Scientist: Which surface of the target does this binder cover?

Colleague: A largely hydrophobic stretch of strands and flanking helices, bordered by charged loops, on a bacterial oxidoreductase FAD/NAD(P)-binding domain-containing protein. The 64-residue minibinder lays its long helix across that surface and slots its C-terminal strand between target strands. All structures and outcomes here are model predictions, untested by experiment.

Scientist: The target sequence is MAPLRAHLSHLFDTLHTSRNVSFWYGARSLRELFYQDYFNALAARCPNFSFHVALSEPQPSDQWTGPTGLVHEVFREQFRNGHGNPAEIEFYLCGPPLMIQASLQMLEAAGIKAAQISYDEFS

The starting binder is QRIVRISREEAERLFEESLRRFLELIEELERTGRPRRRVRKRDEIFYDEEQGRPLNPFLLLVVN

Modelled complex:
Amino acid sequence: MAPLRAHLSHLFDTLHTSRNVSFWYGARSLRELFYQDYFNALAARCPNFSFHVALSEPQPSDQWTGPTGLVHEVFREQFRNGHGNPAEIEFYLCGPPLMIQASLQMLEAAGIKAAQISYDEFS
Amino acid sequence: QRIVRISREEAERLFEESLRRFLELIEELERTGRPRRRVRKRDEIFYDEEQGRPLNPFLLLVVN
Repeated sequence: MAPLRAHLSHLFDTLHTSRNVSFWYGARSLRELFYQDYFNALAARCPNFSFHVALSEPQPSDQWTGPTGLVHEVFREQFRNGHGNPAEIEFYLCGPPLMIQASLQMLEAAGIKAAQISYDEFS
Repeated sequence: QRIVRISREEAERLFEESLRRFLELIEELERTGRPRRRVRKRDEIFYDEEQGRPLNPFLLLVVN
């Protein structure tokens, strides 16, 4: 695990962008997450990066007090509050087919164009 | 569709691959100013042996 973690850390540490990057990571429970401590540390040191976790099936041992539910639904509540220029926002999705489809419907209903959305669908 | 049984280590590598692809898209956007087009579906179902369930993460990056 240490060599893979060091490699991933290098990739994000070399990312240079003027845009704000929000990373929303959904899983059933904490044991299914990878690199939560790394992303928390990255968000702490990079003012243009934020990290958000939602668990849909938290286990008792997780002692979870954060957002519960599907992450695209948690994101929808915050996105509903509007944005300055939504035509310049880019969305990158990866996940199961039903969550991808629900997210596409939500984004399209909010006026986001297909050209602004890239995705990688896992079955 | 095919079921592919994977270990936690293999699931971690798939997660890293997805993030690497997203970072490449962000870097291309920063360099060129042109959004990248939609990426295609995988046709395998990845089965997480340790959880006894299909792999089910969801990643959403919002670049504003």

Each trial alters the incumbent, the best design so far. What does E44S+L61M+V62A do to the starting binder?

Colleague: It ranks lower and is dropped. In the binder's C-terminal strand, Met61 keeps leucine's contacts with target Phe23 and Tyr92, while the smaller Ala62 retains target Phe91 but loses Phe75. Ser44, like the glutamate before it, only grazes the target's tail. This trial cannot separate the swaps' effects.

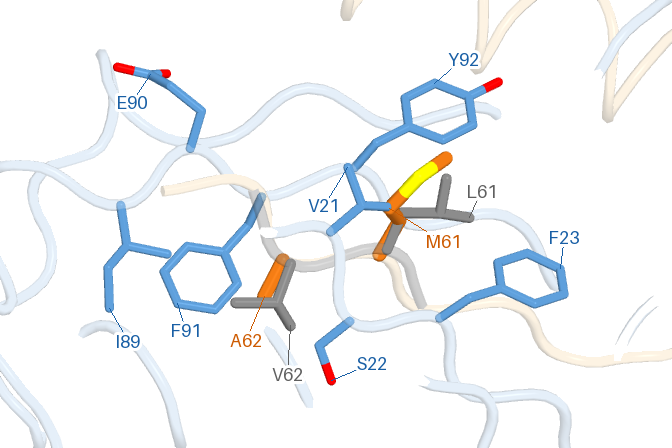
V62A and L61M near target Phe23, Phe91 and Tyr92, with old side chains gray, new ones orange and target residues blue. The close-ups each come from a single predicted structure, whose polar contacts are dashed; the text counts only contacts that most of the models share.

Scientist: What about P35L, in the loop after the helix?

Colleague: Predicted binding is much weaker. Leucine rests against target Glu90 as proline does, but the binder's helix loses hydrogen bonds to target Tyr35 and Thr17. A larger greasy side chain beside that carboxylate may unsettle the helix's position.

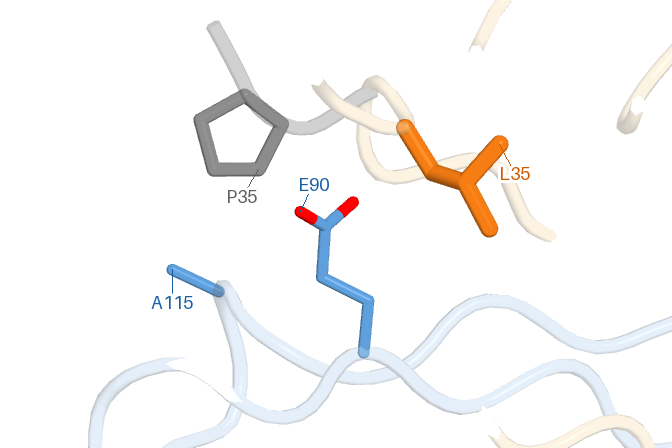
P35L with target Glu90 and Ala115.

Scientist: How does E12V+L59I+V62I fare?

Colleague: It is predicted to be tolerated, with no gain, so the incumbent stays. Val12 in the binder's helix still touches target Phe34 and Tyr35 but cannot hydrogen-bond to the tyrosine. The binder's strand seems to slip by a residue: position 59 trades its backbone partner from target Cys94 to Trp24, and position 62 from Ser22 to Glu90.

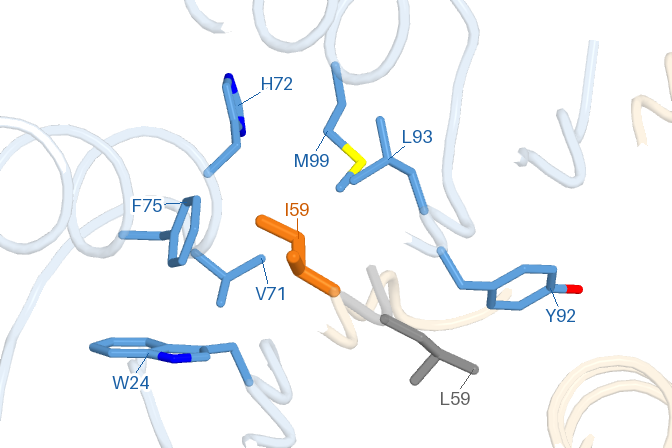
L59I among target Trp24, His72, Phe75, Leu93 and Met99.

Scientist: And E44Q, in a short binder strand?

Colleague: That ranks lower. Glutamate only brushes target Ser123, and glutamine brushes Ser123 and Phe122, so the contacts explain little. Both variants at this position remove a negative charge, which might matter within the binder itself.

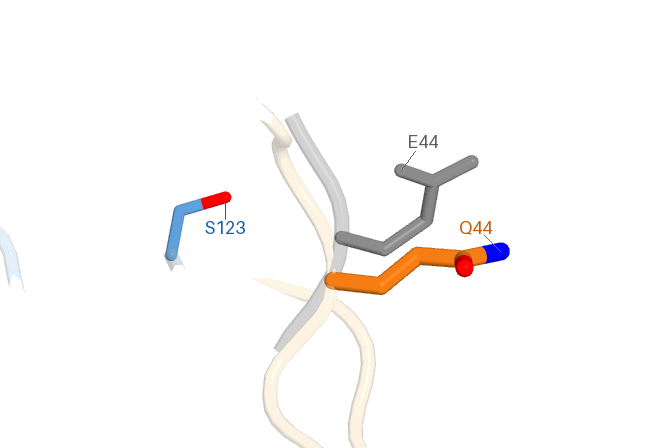
E44Q beside target Ser123.

Scientist: What happens with R8Y+E12Y+P35D?

Colleague: It is predicted to be very damaging, and the binder cannot be placed with confidence. In the incumbent, Arg8 hydrogen-bonds to the backbone of target Arg31 and Leu33, and Glu12 to target Tyr35. Tyrosines might crowd that patch, and Asp35 could repel target Glu90, but no swap can be singled out.

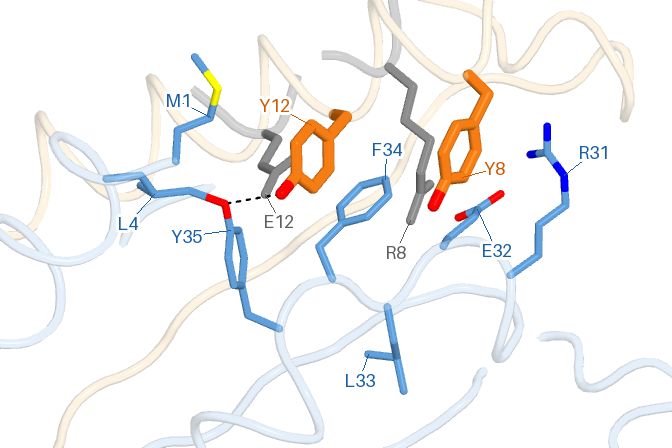
E12Y and R8Y near target Arg31, Leu33, Phe34 and Tyr35.

Scientist: What does V62A do alone?

Colleague: Predicted binding is essentially unchanged, and the incumbent keeps valine. Alanine gives up target Phe75 but preserves the contact with Phe91 and the backbone bond to Ser22. The first trial's loss therefore probably comes from its other swaps or their combination.

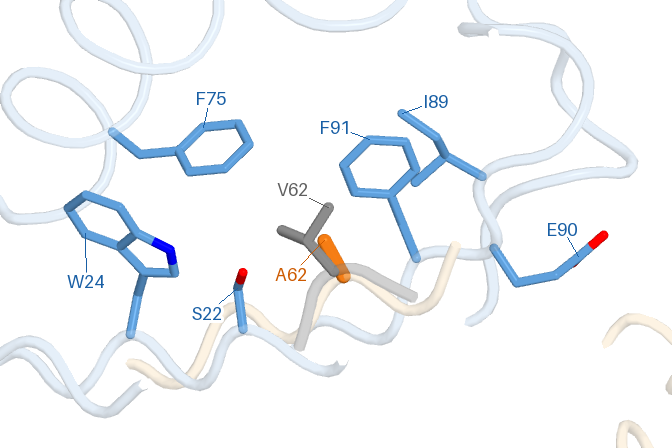
V62A with target Ser22, Phe75 and Phe91.

Scientist: What about F22H, midway along the helix?

Colleague: It is predicted to improve binding and becomes the incumbent. Phenylalanine lies against target Tyr92, Leu93 and Cys94. Histidine keeps the first two, reaches Tyr119 and hydrogen-bonds to the backbone of Leu93. A ring that can also satisfy a polar backbone group plausibly suits this site better, although contacts shift elsewhere too.

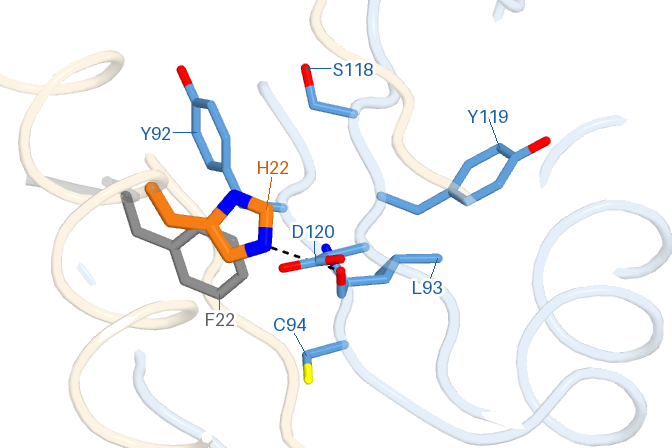
F22H among target Tyr92, Leu93, Cys94 and Tyr119.

Scientist: And I26S, a turn further along?

Colleague: Predicted binding is weaker. Isoleucine spans target Leu11 and Tyr92. Serine keeps Tyr92 and hydrogen-bonds to target Glu90, but no longer reaches Leu11. The new bond apparently cannot repay the lost hydrophobic bulk.

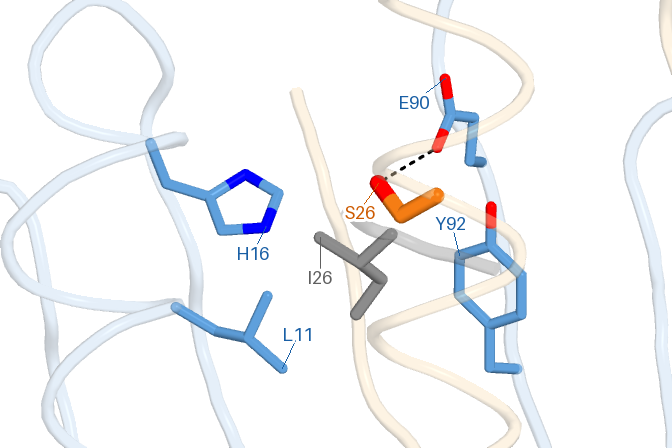
I26S with target Leu11, Glu90 and Tyr92.

Scientist: How does P35R compare?

Colleague: It ranks about level and is not adopted. Where proline simply touches target Glu90, arginine forms a salt bridge with it, hydrogen-bonds to the backbone of Ala87 and reaches Ala115 and Gln116. Proline is evidently replaceable, and a complementary charge may explain why arginine fares better than leucine. Still, the added contacts bring no net gain.

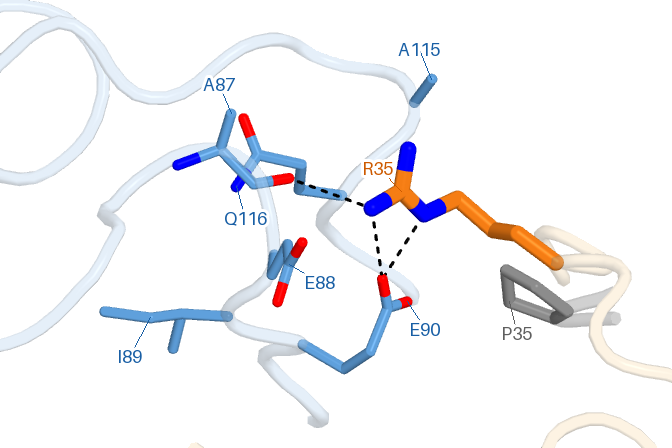
P35R with target Ala87, Glu90, Ala115 and Gln116.

Scientist: What does L29Q do, near the helix's end?

Colleague: It is predicted to impair binding severely. Leucine leans on target Arg19, whereas glutamine merely skims Glu90 and Tyr92. The binder's Pro35 and Arg42 also lose target contacts, suggesting that a nonpolar side chain here helps seat the segment beyond the helix.

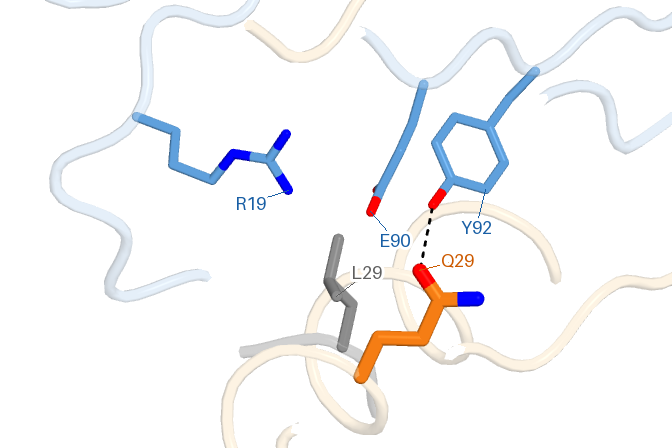
L29Q near target Arg19, Glu90 and Tyr92.

Scientist: And F15A+R40Q+R53F?

Colleague: It ranks far lower, with no reliable binding arrangement. In the incumbent's helix, Phe15 nestles among target Phe23, Tyr25, Phe34, Tyr35 and Phe39. In its strands, Arg40 lies against target Asp120, and Arg53 forms a salt bridge with target Glu57. Emptying the aromatic pocket is a plausible cause, but losing either arginine could contribute.

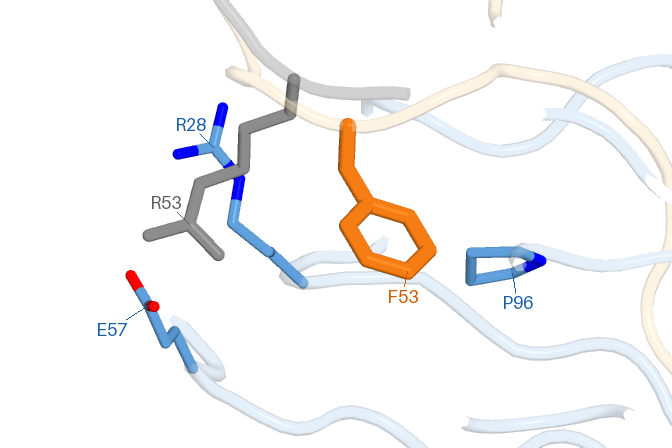
R53F near target Arg28, Glu57 and Pro96, with the variant laid onto the earlier design's pose.

Scientist: What about V39W, in the strand after the helix?

Colleague: It is predicted to be tolerated, leaving the incumbent in place. Tryptophan keeps valine's contact with target Tyr119 and adds Ile117, while the binder's Arg37 loses its hydrogen bond to that isoleucine's backbone. There seems to be room for bulk, but little reward.

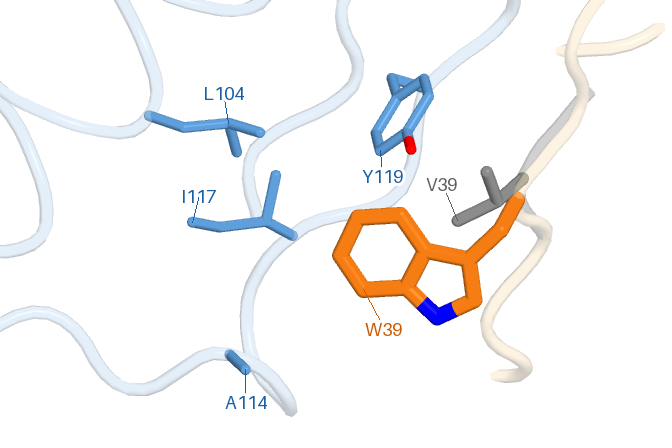
V39W with target Ile117 and Tyr119.

Scientist: How does L55I fare, in the loop before the C-terminal strand?

Colleague: Predicted binding is weaker. Leucine sits against target Phe122; isoleucine leaves it and only grazes Arg28. The binder's Phe15 also loses target Phe23 and Phe39. Branching close to the backbone may fit this loop poorly, despite the similar hydrophobicity.

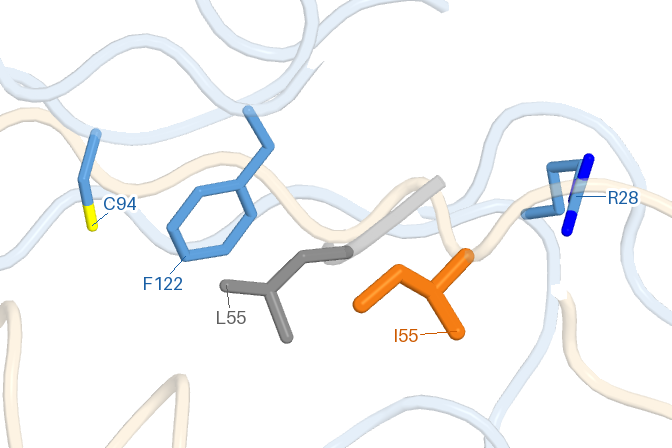
L55I with target Arg28 and Phe122.

Scientist: And R42K, in another binder loop?

Colleague: It ranks lower. Arginine has a backbone hydrogen bond with target Glu121 and lies against Phe122, while lysine hardly reaches Glu121. The charge is the same, so arginine's broad, flat guanidinium group may be what holds the loop there.

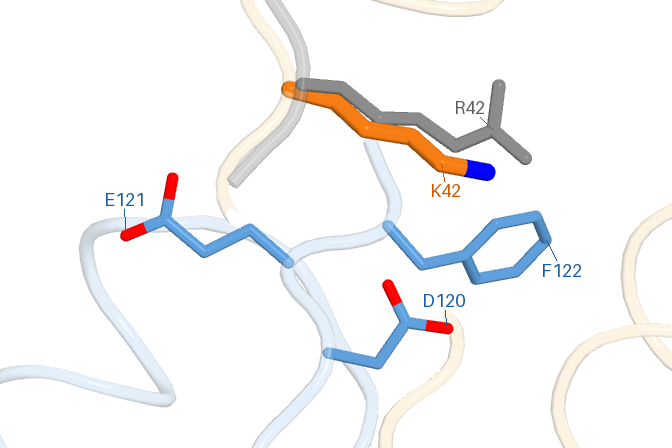
R42K beside target Asp120, Glu121 and Phe122.

Scientist: What does E12Q do, early in the helix?

Colleague: Predicted binding is much stronger, and this becomes the incumbent. Glutamine keeps glutamate's contacts with target Phe34 and Tyr35, including the hydrogen bond to Tyr35. Elsewhere, the binder's Leu14 gains target Phe122 and its Ser18 gains target Cys94. A neutral amide may be easier to bury against aromatic rings while still bonding, though the local contacts alone don't explain so large a gain.

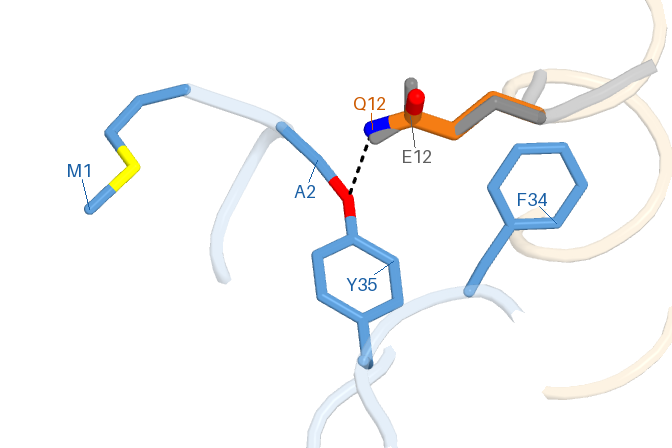
E12Q with target Phe34 and Tyr35.

Scientist: What about L25R, also in the helix?

Colleague: It is predicted to be highly damaging. Arginine retains leucine's contact with target Tyr92 and adds a hydrogen bond to Ser118. However, the binder's Leu14 loses target Phe122, and its Arg40 loses a salt bridge with target Asp120. A long, charged side chain probably disrupts packing that leucine supports.

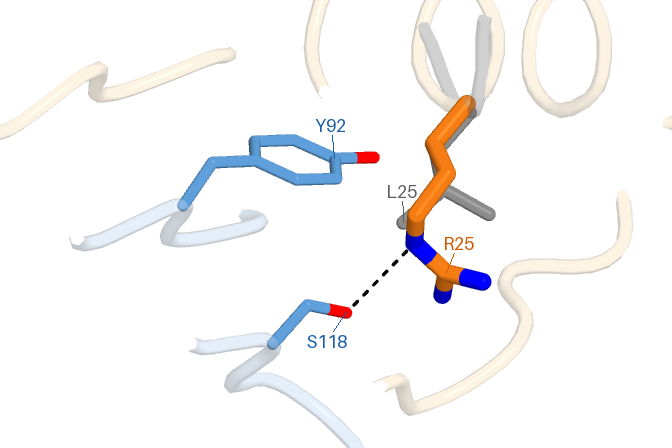
L25R with target Tyr92 and Ser118.

Scientist: How does R20S+R38F+P57I compare?

Colleague: It is predicted to be advantageous, and all three swaps are carried forward. In the binder's helix, position 20 barely meets the target either way. In the strand that follows, Phe38 preserves arginine's backbone bonds to target Ser118 and Tyr119 and adds contact with Asp120. In the loop, Pro57 touches target Val71 and Met99 and bonds to Gly26 through the backbone, whereas Ile57 lies against Tyr25, Glu32, Phe34 and Phe122. Filling that aromatic patch may help, but the gain belongs to the set.

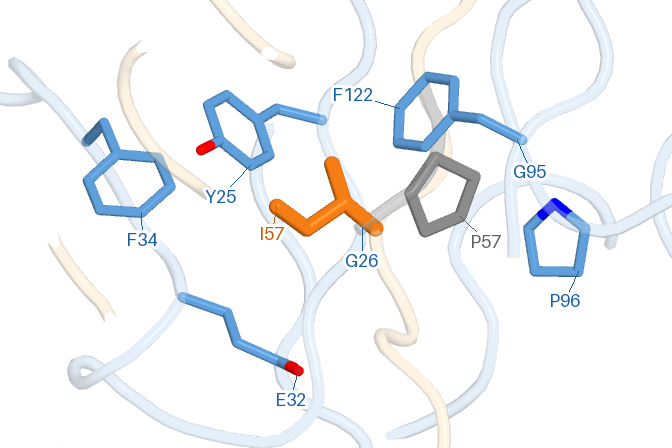
P57I among target Tyr25, Glu32, Phe34 and Phe122.

Scientist: And R42K on this incumbent?

Colleague: It is again predicted to impair binding. Arginine now forms a salt bridge with target Asp120 and touches Glu121 and Phe122. Lysine keeps contact and a hydrogen bond with Glu121 but loses the other partners. Losing Phe122 is common to both lysine trials, which suggests that shape matters beyond charge.

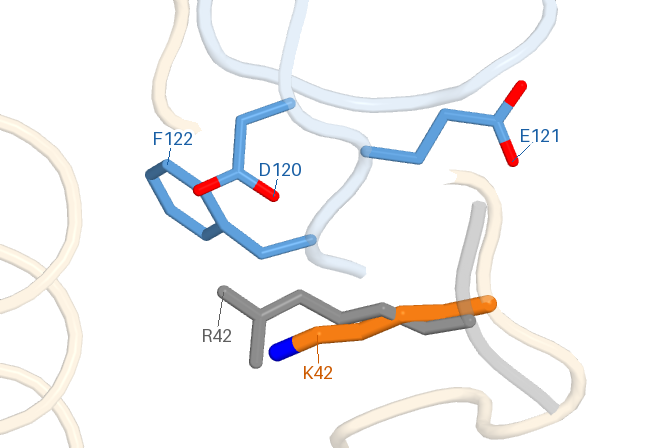
R42K with target Asp120, Glu121 and Phe122.

Scientist: Which design is best overall?

Colleague: The one carrying E12Q+R20S+F22H+R38F+P57I. It ranks far higher than the start, and its interface is predicted with confidence.

Its sequence is QRIVRISREEAQRLFEESLSRHLELIEELERTGRPRRFVRKRDEIFYDEEQGRPLNIFLLLVVN

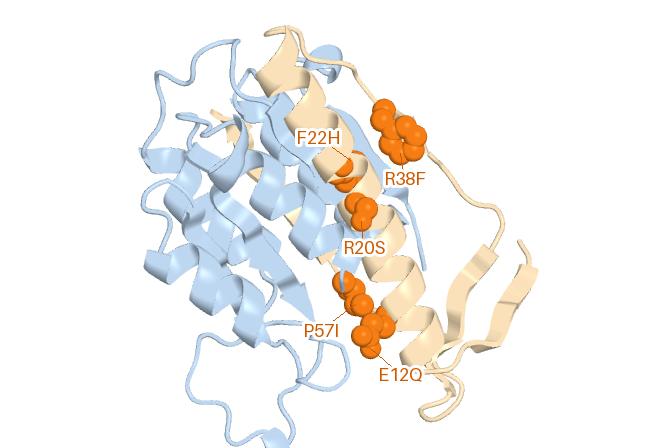
The whole final complex, with the target pale blue, the binder pale orange and side chains that differ from the start as orange spheres.

Scientist: So what does this target want from a binder?

Colleague: The predictions favor a hydrophobic helix face and a strand paired with the target's backbone. On the binder's helix, Phe15 fills the aromatic pocket, though it is never swapped alone. Leu25, Ile26 and Leu29 supply nonpolar bulk around target Tyr92, Leu11 and Arg19. Polar groups are favored where they keep the packing and find a hydrogen-bond partner: neutral Gln12 at target Tyr35, and His22 at the backbone of target Leu93.

Binder residues 58 to 64 provide the strand pairing, with mostly hydrophobic side chains. Around target Phe122, the predictions favor the binder's Arg42 and Leu55, and its Phe38 and Ile57 belong to a favorable combination. Binder positions 39 and 62 allow some change in size, and 35 accepts proline or arginine.

They argue against polar swaps at binder positions 25, 26 and 29, leucine at 35, lysine at 42, glutamine at 44 and isoleucine at 55. Even a conservative swap can cost predicted binding, and a new hydrogen bond need not make up for lost packing.